The target is a DUF1871 domain-containing protein from Hymenobacter, possibly just one domain of it: MVTLTEHLFTQVNAVLAEWNPIGVPDGPAQDEYQPYVAIVVETWNRSRDVEAALVWVYTQPLGYDINPAFSRATRRFASQLNQLLQAQEGA

The starting design is a 66-residue minibinder: PSPAEREAQEEQDQKNHEQILAFLRKPEEEAKGNPRKLRRAERGIKAFLAFTDMGGFELALELAAQ

This is the structural model for those sequences.
């Protein structure tokens, strides 16, 4: 389990900004997904299924329909988040 | 897991949830006077509670399974 700190927030946000499933420009991408960082962390602490959290974010608050390109990208970035969050538990 | 172990895990999950919520509310207090930052902070809290309290995680699992 991990604690949501400013440092972890910044690290998770950077991955979400790279994920950028709705394709906003790089500058705005640093802000667009900040509301969803906590969902990723909570999901890691409870179930570890971060990919499901990303699917939820894309489809519910963001309001888009899934598609194959989204699914491929989301699997890759969920794996990246898993590596990040696993390293944080190690201390 | 035993009933005691399950209860302890649920208590830890609730503590983690409350810590995350407190982290989210801190920018809201600091963002008073900046409407854009305040709205972003409010969006984050609303999305977090919708996900954790209103069955959002269960819905996500169903969507991912399709």
């Amino acid at each position: 389990m991990v604690t949501l700190t400013e440092h972890l927030f910044t690290q998770v946000n950077a991955v979400l900004a790279e994920w950028n499933p709705i394709g906003v420009p790089d500058g705005p991408a640093q802000d667009e997904y900040q509301p969803y960082v906590a969902i990723v962390v909570e999901t890691w602490n409870r179930s570890r299924d971060v990919e499901a959290a990303l699917v939820w974010v894309y489809t519910q608050p963001l309001g888009y329909d899934i598609n194959p390109a989204f699914s491929r990208a989301t699997r890759r970035f969920a794996s990246q988040l898993n590596q990040l969050l696993q390293a944080q538990e190690g201390a | 897991p035993s009933p005691a172990e399950r209860e302890a895990q649920e208590e830890q999950d609730q503590k983690n949830h409350e810590q995350i919520l407190a982290f989210l509310r801190k920018p809201e207090e600091e963002a008073k006077g900046n409407p854009r930052k305040l709205r972003r902070a409010e969006r984050g809290i609303k999305a977090f509670l919708a996900f954790t309290d209103m069955g959002g995680f269960e819905l996500a699992l169903e969507l991912a399974a399709q």

The site is mostly helical. Binder helix 1 lies against the target's N-terminal residues and reaches its A38 and E42, helix 2 runs along the target stretch from D31 to E42 and meets its W56, and helix 3 sits near target T43, S47 and A52. Every gain, loss or tie described here is a computational estimate, and the structures too are computed rather than measured.

Each variant is made from the running best and compared with it. Target residues are always identified as such, and all others belong to the binder.

## Variant 1: F51L

F51, in helix 2, rests against target I39 and W56, and here it becomes leucine. The variant ranks far worse than the starting design and has no reliable placement on the target. Leucine is still hydrophobic, so this spot probably needs the size or flat face of the aromatic ring.

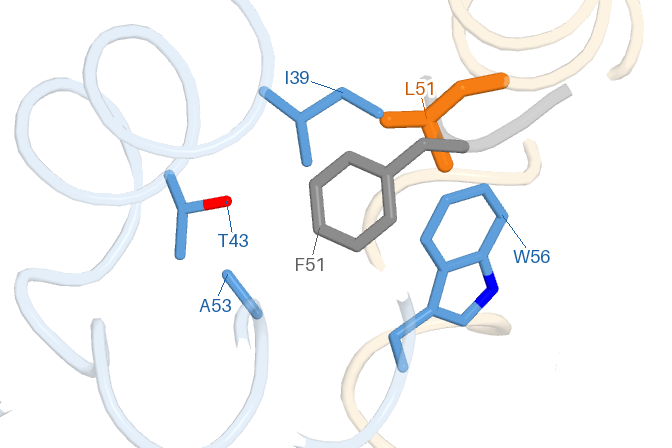
F51L beside target I39, T43, A53 and W56, with the old side chain in gray, the new one in orange and target residues in blue. In every panel, a dashed line is a polar contact in that particular model; the text follows the consensus of the predictions, so the two can differ.

## Variant 2: H17D, R43V, F51L

F51L now comes with H17D in helix 1 and R43V in helix 2. H17 hydrogen-bonds to target E42, and R43 lies against target P35. By the score the combination is far inferior, and its pose is uncertain. F51L is enough to account for that, although aspartate might also repel target E42.

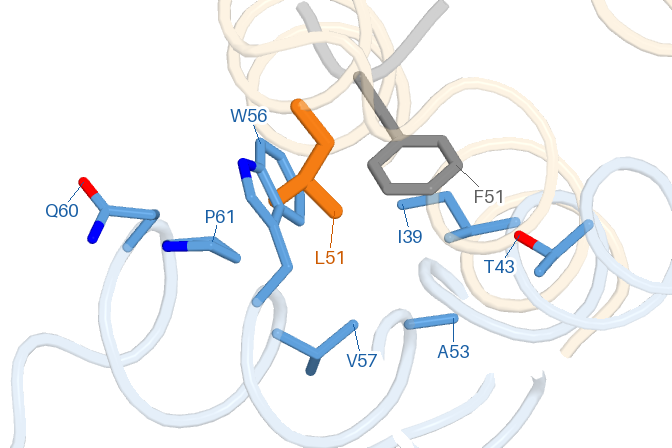
F51L overlaid on the earlier design's pose, near target I39, T43 and W56.

## Variant 3: R43M

R43, the helix 2 neighbor of target P35, changes to methionine. The ranking is about the same, and the starting design remains the running best. M43 keeps the proline contact, which suggests that it depends on a long nonpolar stretch of side chain more than on charge.

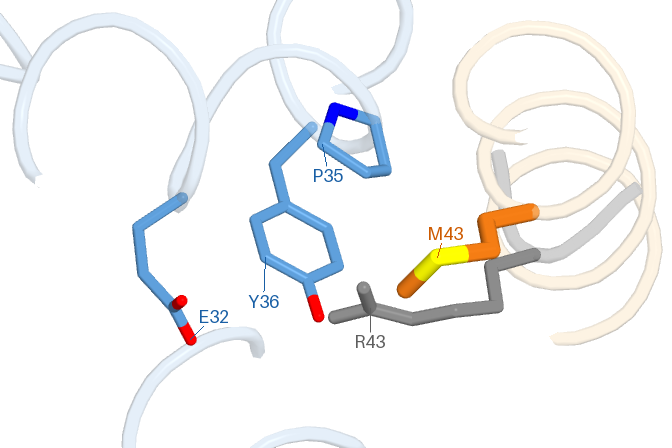
R43M with target E32, P35 and Y36.

## Variant 4: N16S

In helix 1, N16 touches target M1, and serine takes its place. This variant ranks better and becomes the running best. S16 still touches target M1 and now hydrogen-bonds to target E42 and N45. Nearby, Q19 settles against target L4, while H17 gives up its hydrogen bond to target E42. The shorter side chain seems to put a hydroxyl at the right distance for this polar patch.

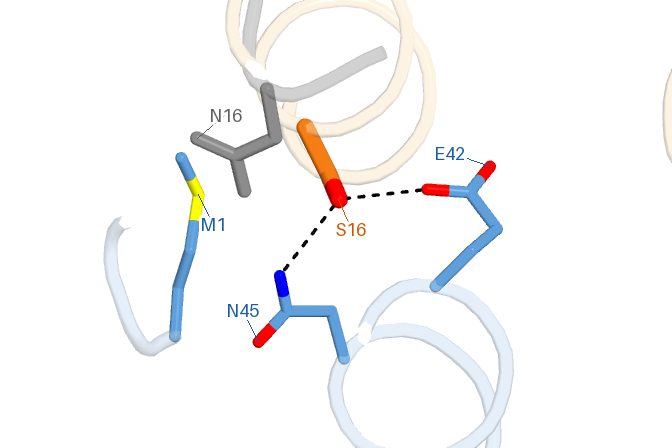
N16S with target M1, E42 and N45.

## Variant 5: F48L, A64M

F48 in helix 2 covers target A38 and E42, and A64 in helix 3 touches target A52. With leucine and methionine in their respective places, the design is far inferior by the score, and no dependable pose emerges. Losing the ring may leave a gap, or methionine may crowd a close approach, but the two cannot be separated.

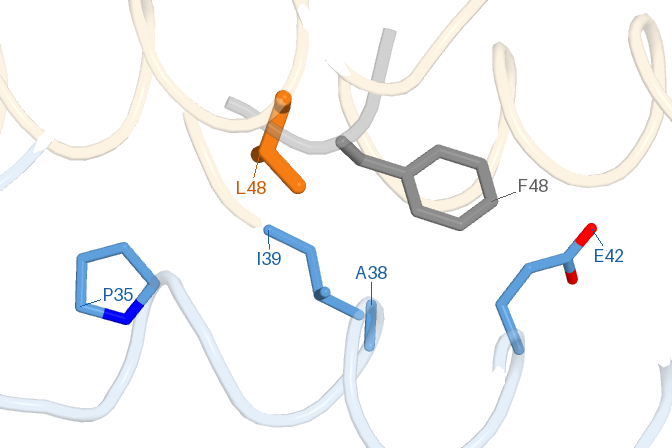
F48L with target P35, A38, I39 and E42.

## Variant 6: L24Q, A64W

L24, a helix 1 contact of target A38, becomes glutamine, and A64, beside target A52, becomes tryptophan. The pair ranks far worse, leaving the binder's position unresolved. A polar amide on a nonpolar patch and a bulky ring in place of a methyl group are both plausible causes.

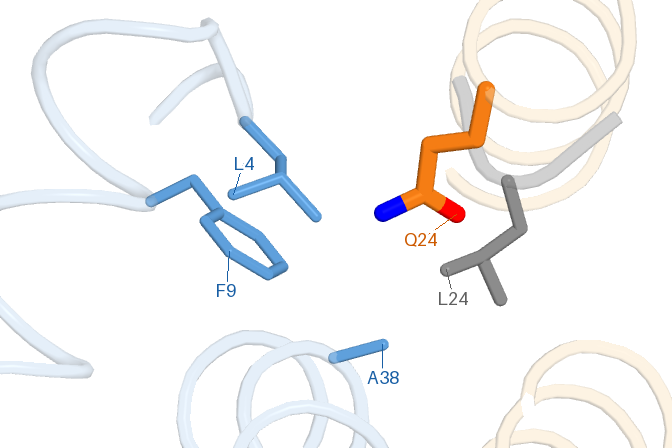
L24Q overlaid on the earlier design's pose, near target L4, F9 and A38.

## Variant 7: L24F, F57D, A60L

L24F enlarges the residue facing target A38. In helix 3, F57D replaces a ring that meets target T43, R46 and S47, and A60L enlarges a contact of target A52 and W56. The result is far inferior to the running best by the score. With no trustworthy pose, one can only suspect crowding at 24 or 60, or the cost of burying a charge at 57.

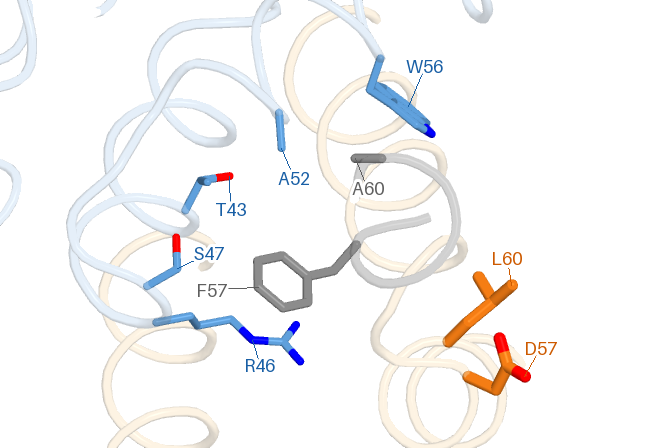
A60L and F57D overlaid on the earlier design's pose, near target T43, R46, S47, A52 and W56.

## Variant 8: A50G, F51Y, A60S

A50, F51 and A60 all touch target W56, and they become glycine, tyrosine and serine. The variant ranks worse. G50 has no stable contact, and S60 keeps target A52 but loses target W56. Y51 retains the ring's contacts and adds a hydrogen bond to target T43, and H17 regains its bond to target E42. Thinner packing around the tryptophan may outweigh these bonds, though the tyrosine could carry its own cost.

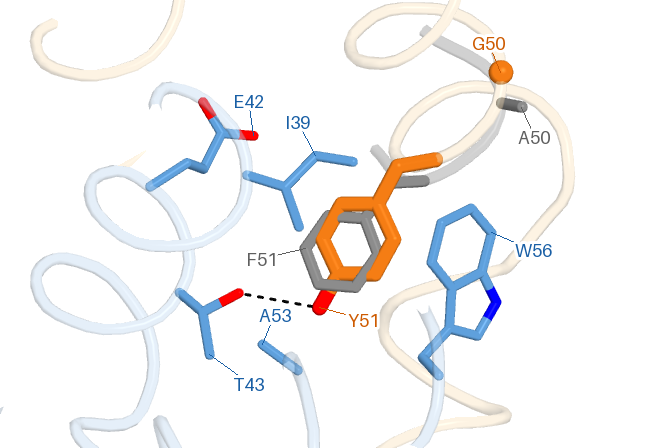
F51Y and A50G with target I39, T43 and W56.

## Variant 9: F48I, F51I

Isoleucine replaces both F48, over target A38 and E42, and F51, over target I39 and W56. This design ranks far worse and cannot be placed with confidence. As with leucine earlier, a smaller branched side chain probably fails to cover the surface that a ring does.

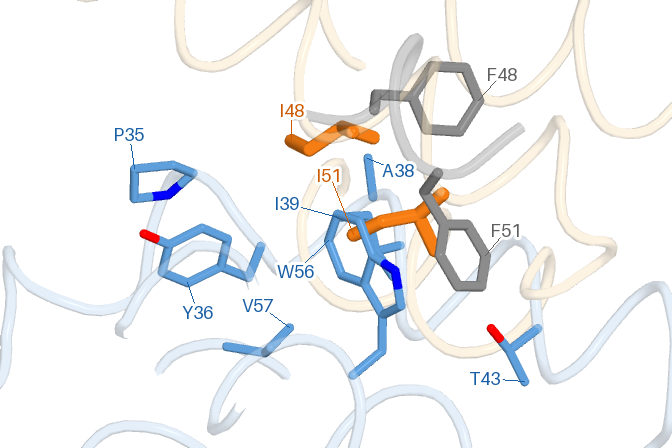
F51I and F48I overlaid on the earlier design's pose, near target A38, I39 and W56.

## Variant 10: S16G, L24F

S16, which hydrogen-bonds to target E42 and N45, becomes glycine, while L24, against target A38, becomes phenylalanine. By the score the variant is inferior. G16 only grazes target M1 and E42, and A50 leaves target W56. There are new contacts too: F24 reaches target F9, K37 and R40 form salt bridges with target E6, and R43 bonds to the backbone of target D31. The lost serine bonds may matter more than these, or the larger F24 may shift the binder unfavorably.

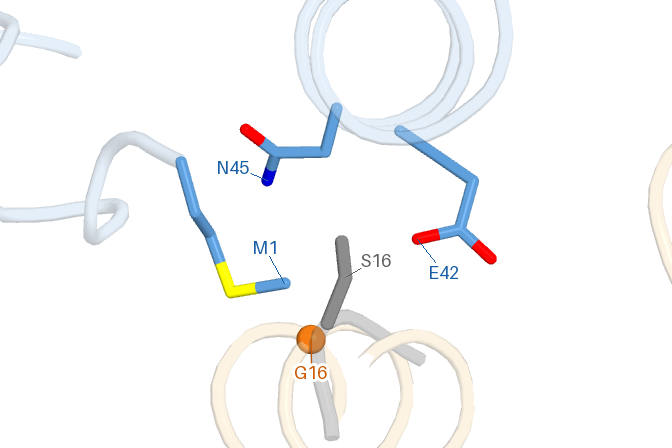
S16G with target M1, E42 and N45.

## Variant 11: F48Y

This change adds a hydroxyl to the F48 ring, which lies on target A38 and E42. The variant ranks about level with the running best and is not kept. Y48 preserves the packing and hydrogen-bonds to target E42, while R40 loses touch with target Q34. The new bond may only repay the cost of taking water away from its partners.

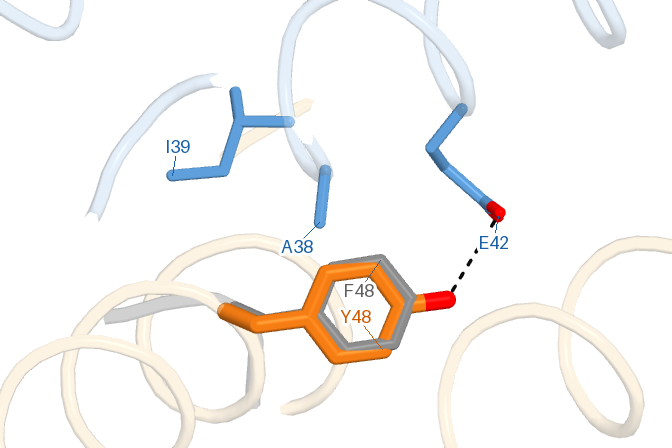
F48Y with target A38, I39 and E42.

## Variant 12: A47W

A47 in helix 2 touches target Y36 and is enlarged to tryptophan. The score hardly moves, so alanine stays. W47 reaches target W56 and P61 as well as target Y36. There is evidently room here, but the contacts do not explain why filling it brings no gain.

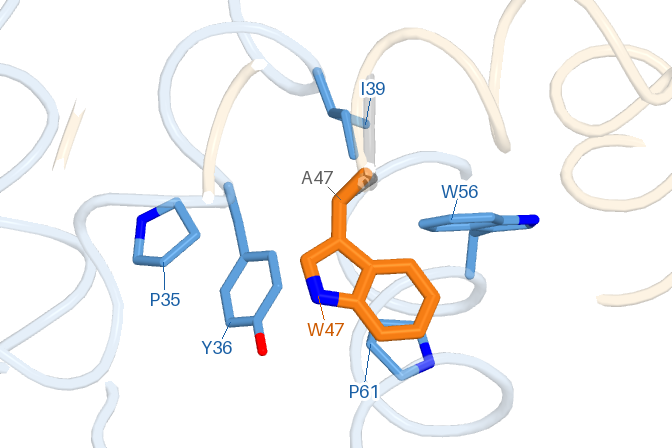
A47W with target Y36, W56 and P61.

## Variant 13: G44V, A64L

G44 in helix 2, which just brushes target P35, becomes valine, and A64, next to target A52, becomes leucine. The design ranks far worse, with no convincing pose. Either small residue may be needed to let the helices approach. Methionine, tryptophan and leucine at 64 have all accompanied large losses, though never as the only change.

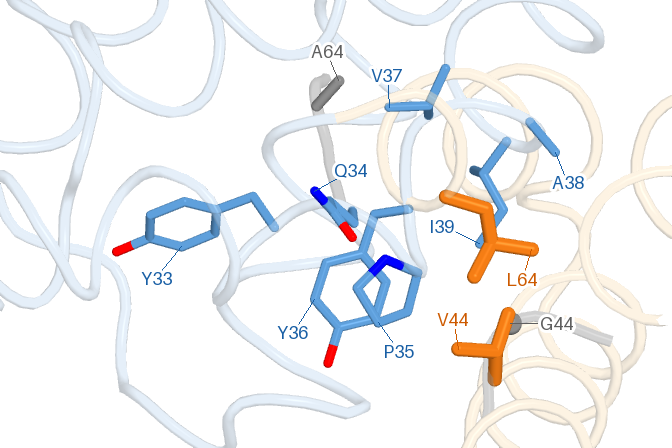
A64L and G44V overlaid on the earlier design's pose, with target Y33 through I39.

## Variant 14: F23Y, L24F, F57L

F23 in helix 1 nestles among target L4, T5, E6 and F9. It becomes tyrosine, together with L24F beside target A38 and F57L beside target T43, R46 and S47. This set is far inferior by the score.

Y23 adds a hydrogen bond to target E6, F24 still touches target A38, and L57 keeps only target R46. R40, R43 and A47 gain contacts with target E6, D31 and P35, respectively, while I20, A50 and T52 lose theirs with target A38, W56 and E42. The binder appears to shift at the expense of central packing, though no single change can be blamed.

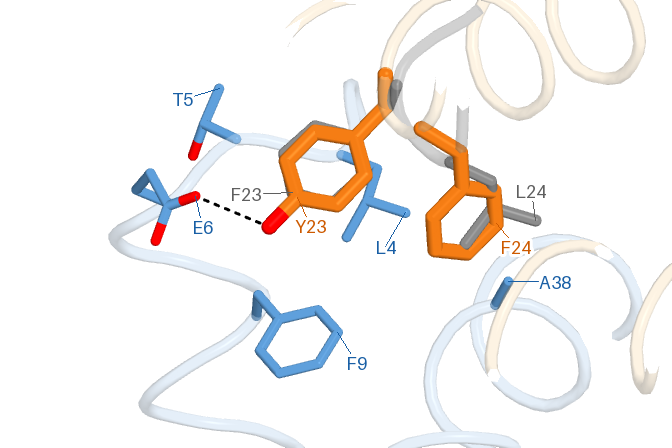
F23Y and L24F with target L4, T5, E6, F9 and A38.

## Variant 15: Q9R, P27Q, F48Y

In helix 1, Q9 only skims target N45 and R46, and P27 makes no consistent contact. They become arginine and glutamine, alongside F48Y over target A38 and E42. The variant ranks far better, and all three changes join N16S in the running best.

R9 hydrogen-bonds to the backbone of target R46, Q27 rests on target F9, and Y48 covers target A38, I39 and E42. R40 picks up target P35, although E30 comes close to the like-charged target E6. Since F48Y alone was neutral, the gain probably requires one or both helix 1 changes. Replacing proline may also make that helix more regular.

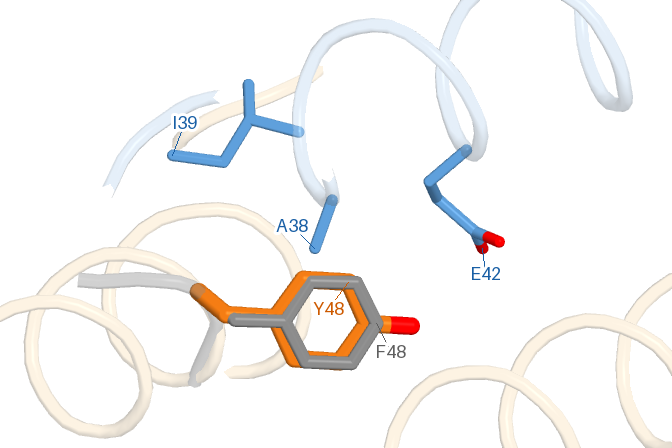
F48Y among target A38, I39 and E42.

## Variant 16: F57Y

Tyrosine replaces F57, the helix 3 ring against target T43, R46 and S47. The two designs rank about equally, and phenylalanine is retained. Y57 touches only target R46, while Y48 gains a hydrogen bond to target E42, so a small loss and a small gain may cancel.

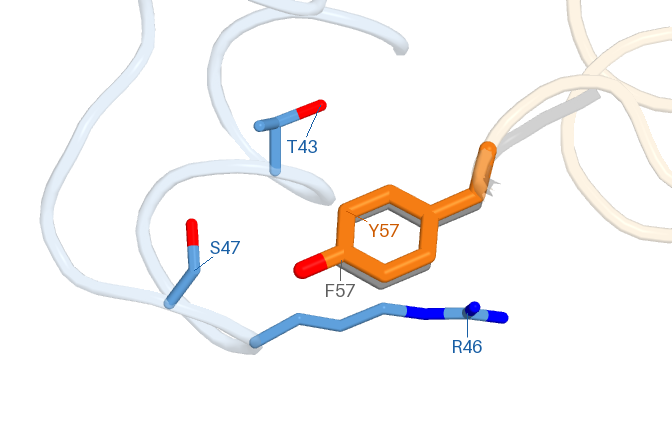
F57Y with target T43, R46 and S47.

## Variant 17: I20T

I20 in helix 1 fits among target L4, A38, V41 and E42, and it changes to threonine. By the score this is roughly a tie, so the running best stands. T20 touches target A38 and hydrogen-bonds to target E42, and L63 gains target V55. Meanwhile R9 loses its bond to target R46, and S16 and Q19 lose packing against target N45 and T3. The polar bond seems to compensate for reduced hydrophobic contact.

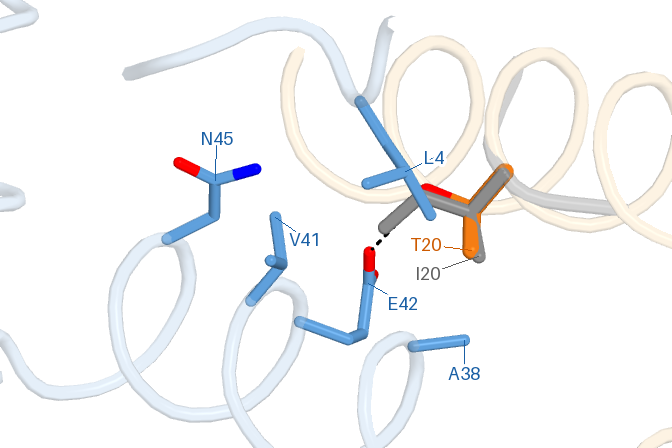
I20T with target L4, A38, V41 and E42.

## Variant 18: I20T, T52I

The same I20T change is paired with T52I, at a helix 2 position that touches target E42. This variant is superior by the score, and both changes are carried forward.

T20 lies against target A38 and E42 and hydrogen-bonds to the latter, while I52 has no lasting target contact. D13 now engages target R46 through packing, a backbone hydrogen bond and a salt bridge. S16 loses packing with target N45, and Q19 loses target T3 and its bond to target L4. Because I20T alone was neutral, T52I makes the difference, by itself or together with T20. Its effect is probably indirect, perhaps through how helix 1 is seated.

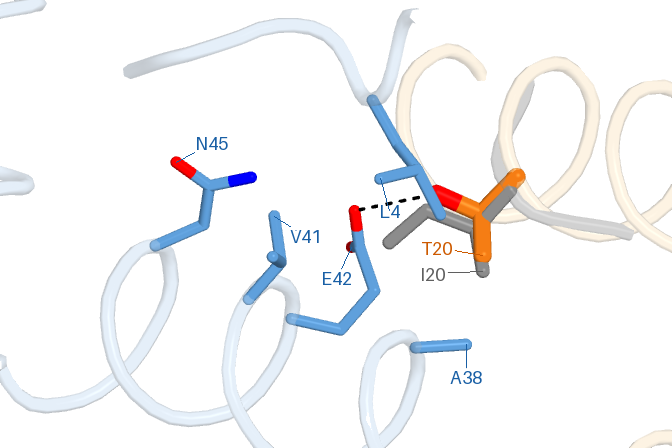
I20T among target L4, A38, V41, E42 and N45.

## Variant 19: F23W, R40E, F51Y

F23, among target L4, T5, E6 and F9, becomes tryptophan. R40, which lies along target Q34 and P35 and forms a salt bridge with target D31, becomes glutamate. F51, on target I39, A53 and W56, becomes tyrosine. The variant ranks far worse and is set aside.

W23 loses target E6, and E40 scarcely reaches target D31 and P35. Y51 again bonds to target T43. The D13 salt bridge to target R46 and the Q27 contact with target F9 disappear, as does the close approach of E30 to target E6. Putting an acid beside target D31 is a likely cause, but either larger ring may contribute.

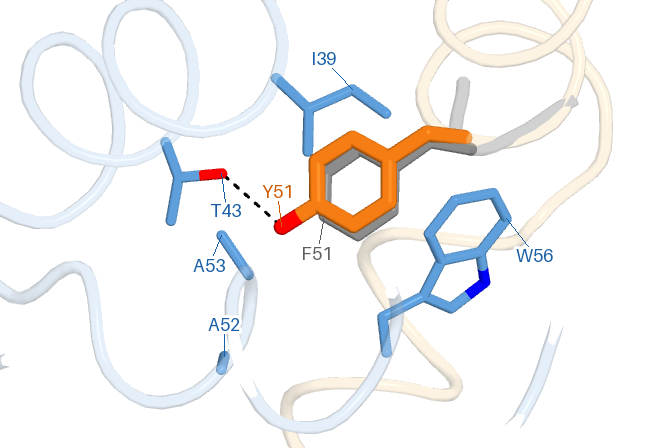
F51Y with target I39, T43, A53 and W56.

## The final design

The overall best is variant 18, which carries Q9R, N16S, I20T, P27Q, F48Y and T52I. It ranks far better than the starting design, and its interface is predicted with confidence.

Its sequence is: PSPAEREAREEQDQKSHEQTLAFLRKQEEEAKGNPRKLRRAERGIKAYLAFIDMGGFELALELAAQ

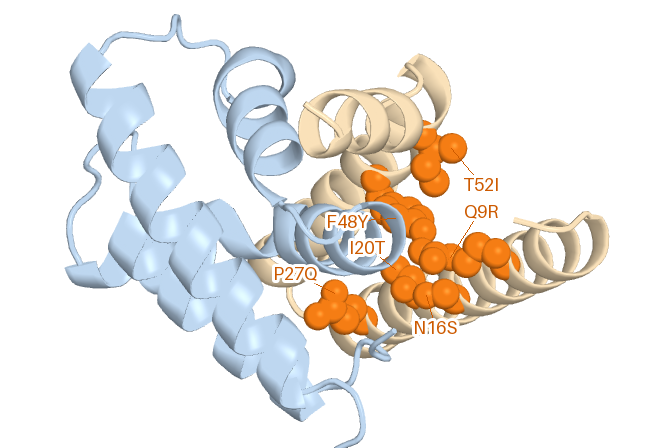
The whole final complex, with the target in pale blue, the binder in pale orange and side chains that differ from the start as orange spheres.

## What this target wants

The predictions favor aromatic rings on helix 2, over the patch formed by target A38, I39 and W56. Phenylalanine at 51 has the clearest support, since leucine alone causes a large loss. Position 48 accepts phenylalanine or tyrosine. On the flanks, the best design keeps F23 and L24 near target F9 and A38, and a ring at 57 near target R46, where tyrosine does about as well.

Around this core, the predictions favor polar partners for target E42, N45 and R46. Serine at 16 helps on its own, and threonine at 20 is favored when paired with isoleucine at 52, an arrangement that lets D13 meet target R46. R9 and Q27 belong to the set with the largest gain, and R40 complements target D31. Positions 43 and 47 are more tolerant, accepting methionine and tryptophan, respectively.

The predictions disfavor aliphatic replacements for the central rings, extra bulk at 24, 44, 60 or 64, thinner packing around target W56, and an acid at 40. Most of these warnings come from combined changes, so they are less certain than the one against F51L. An added hydrogen bond or a wider contact does not by itself promise tighter predicted binding, especially if the existing packing is disturbed.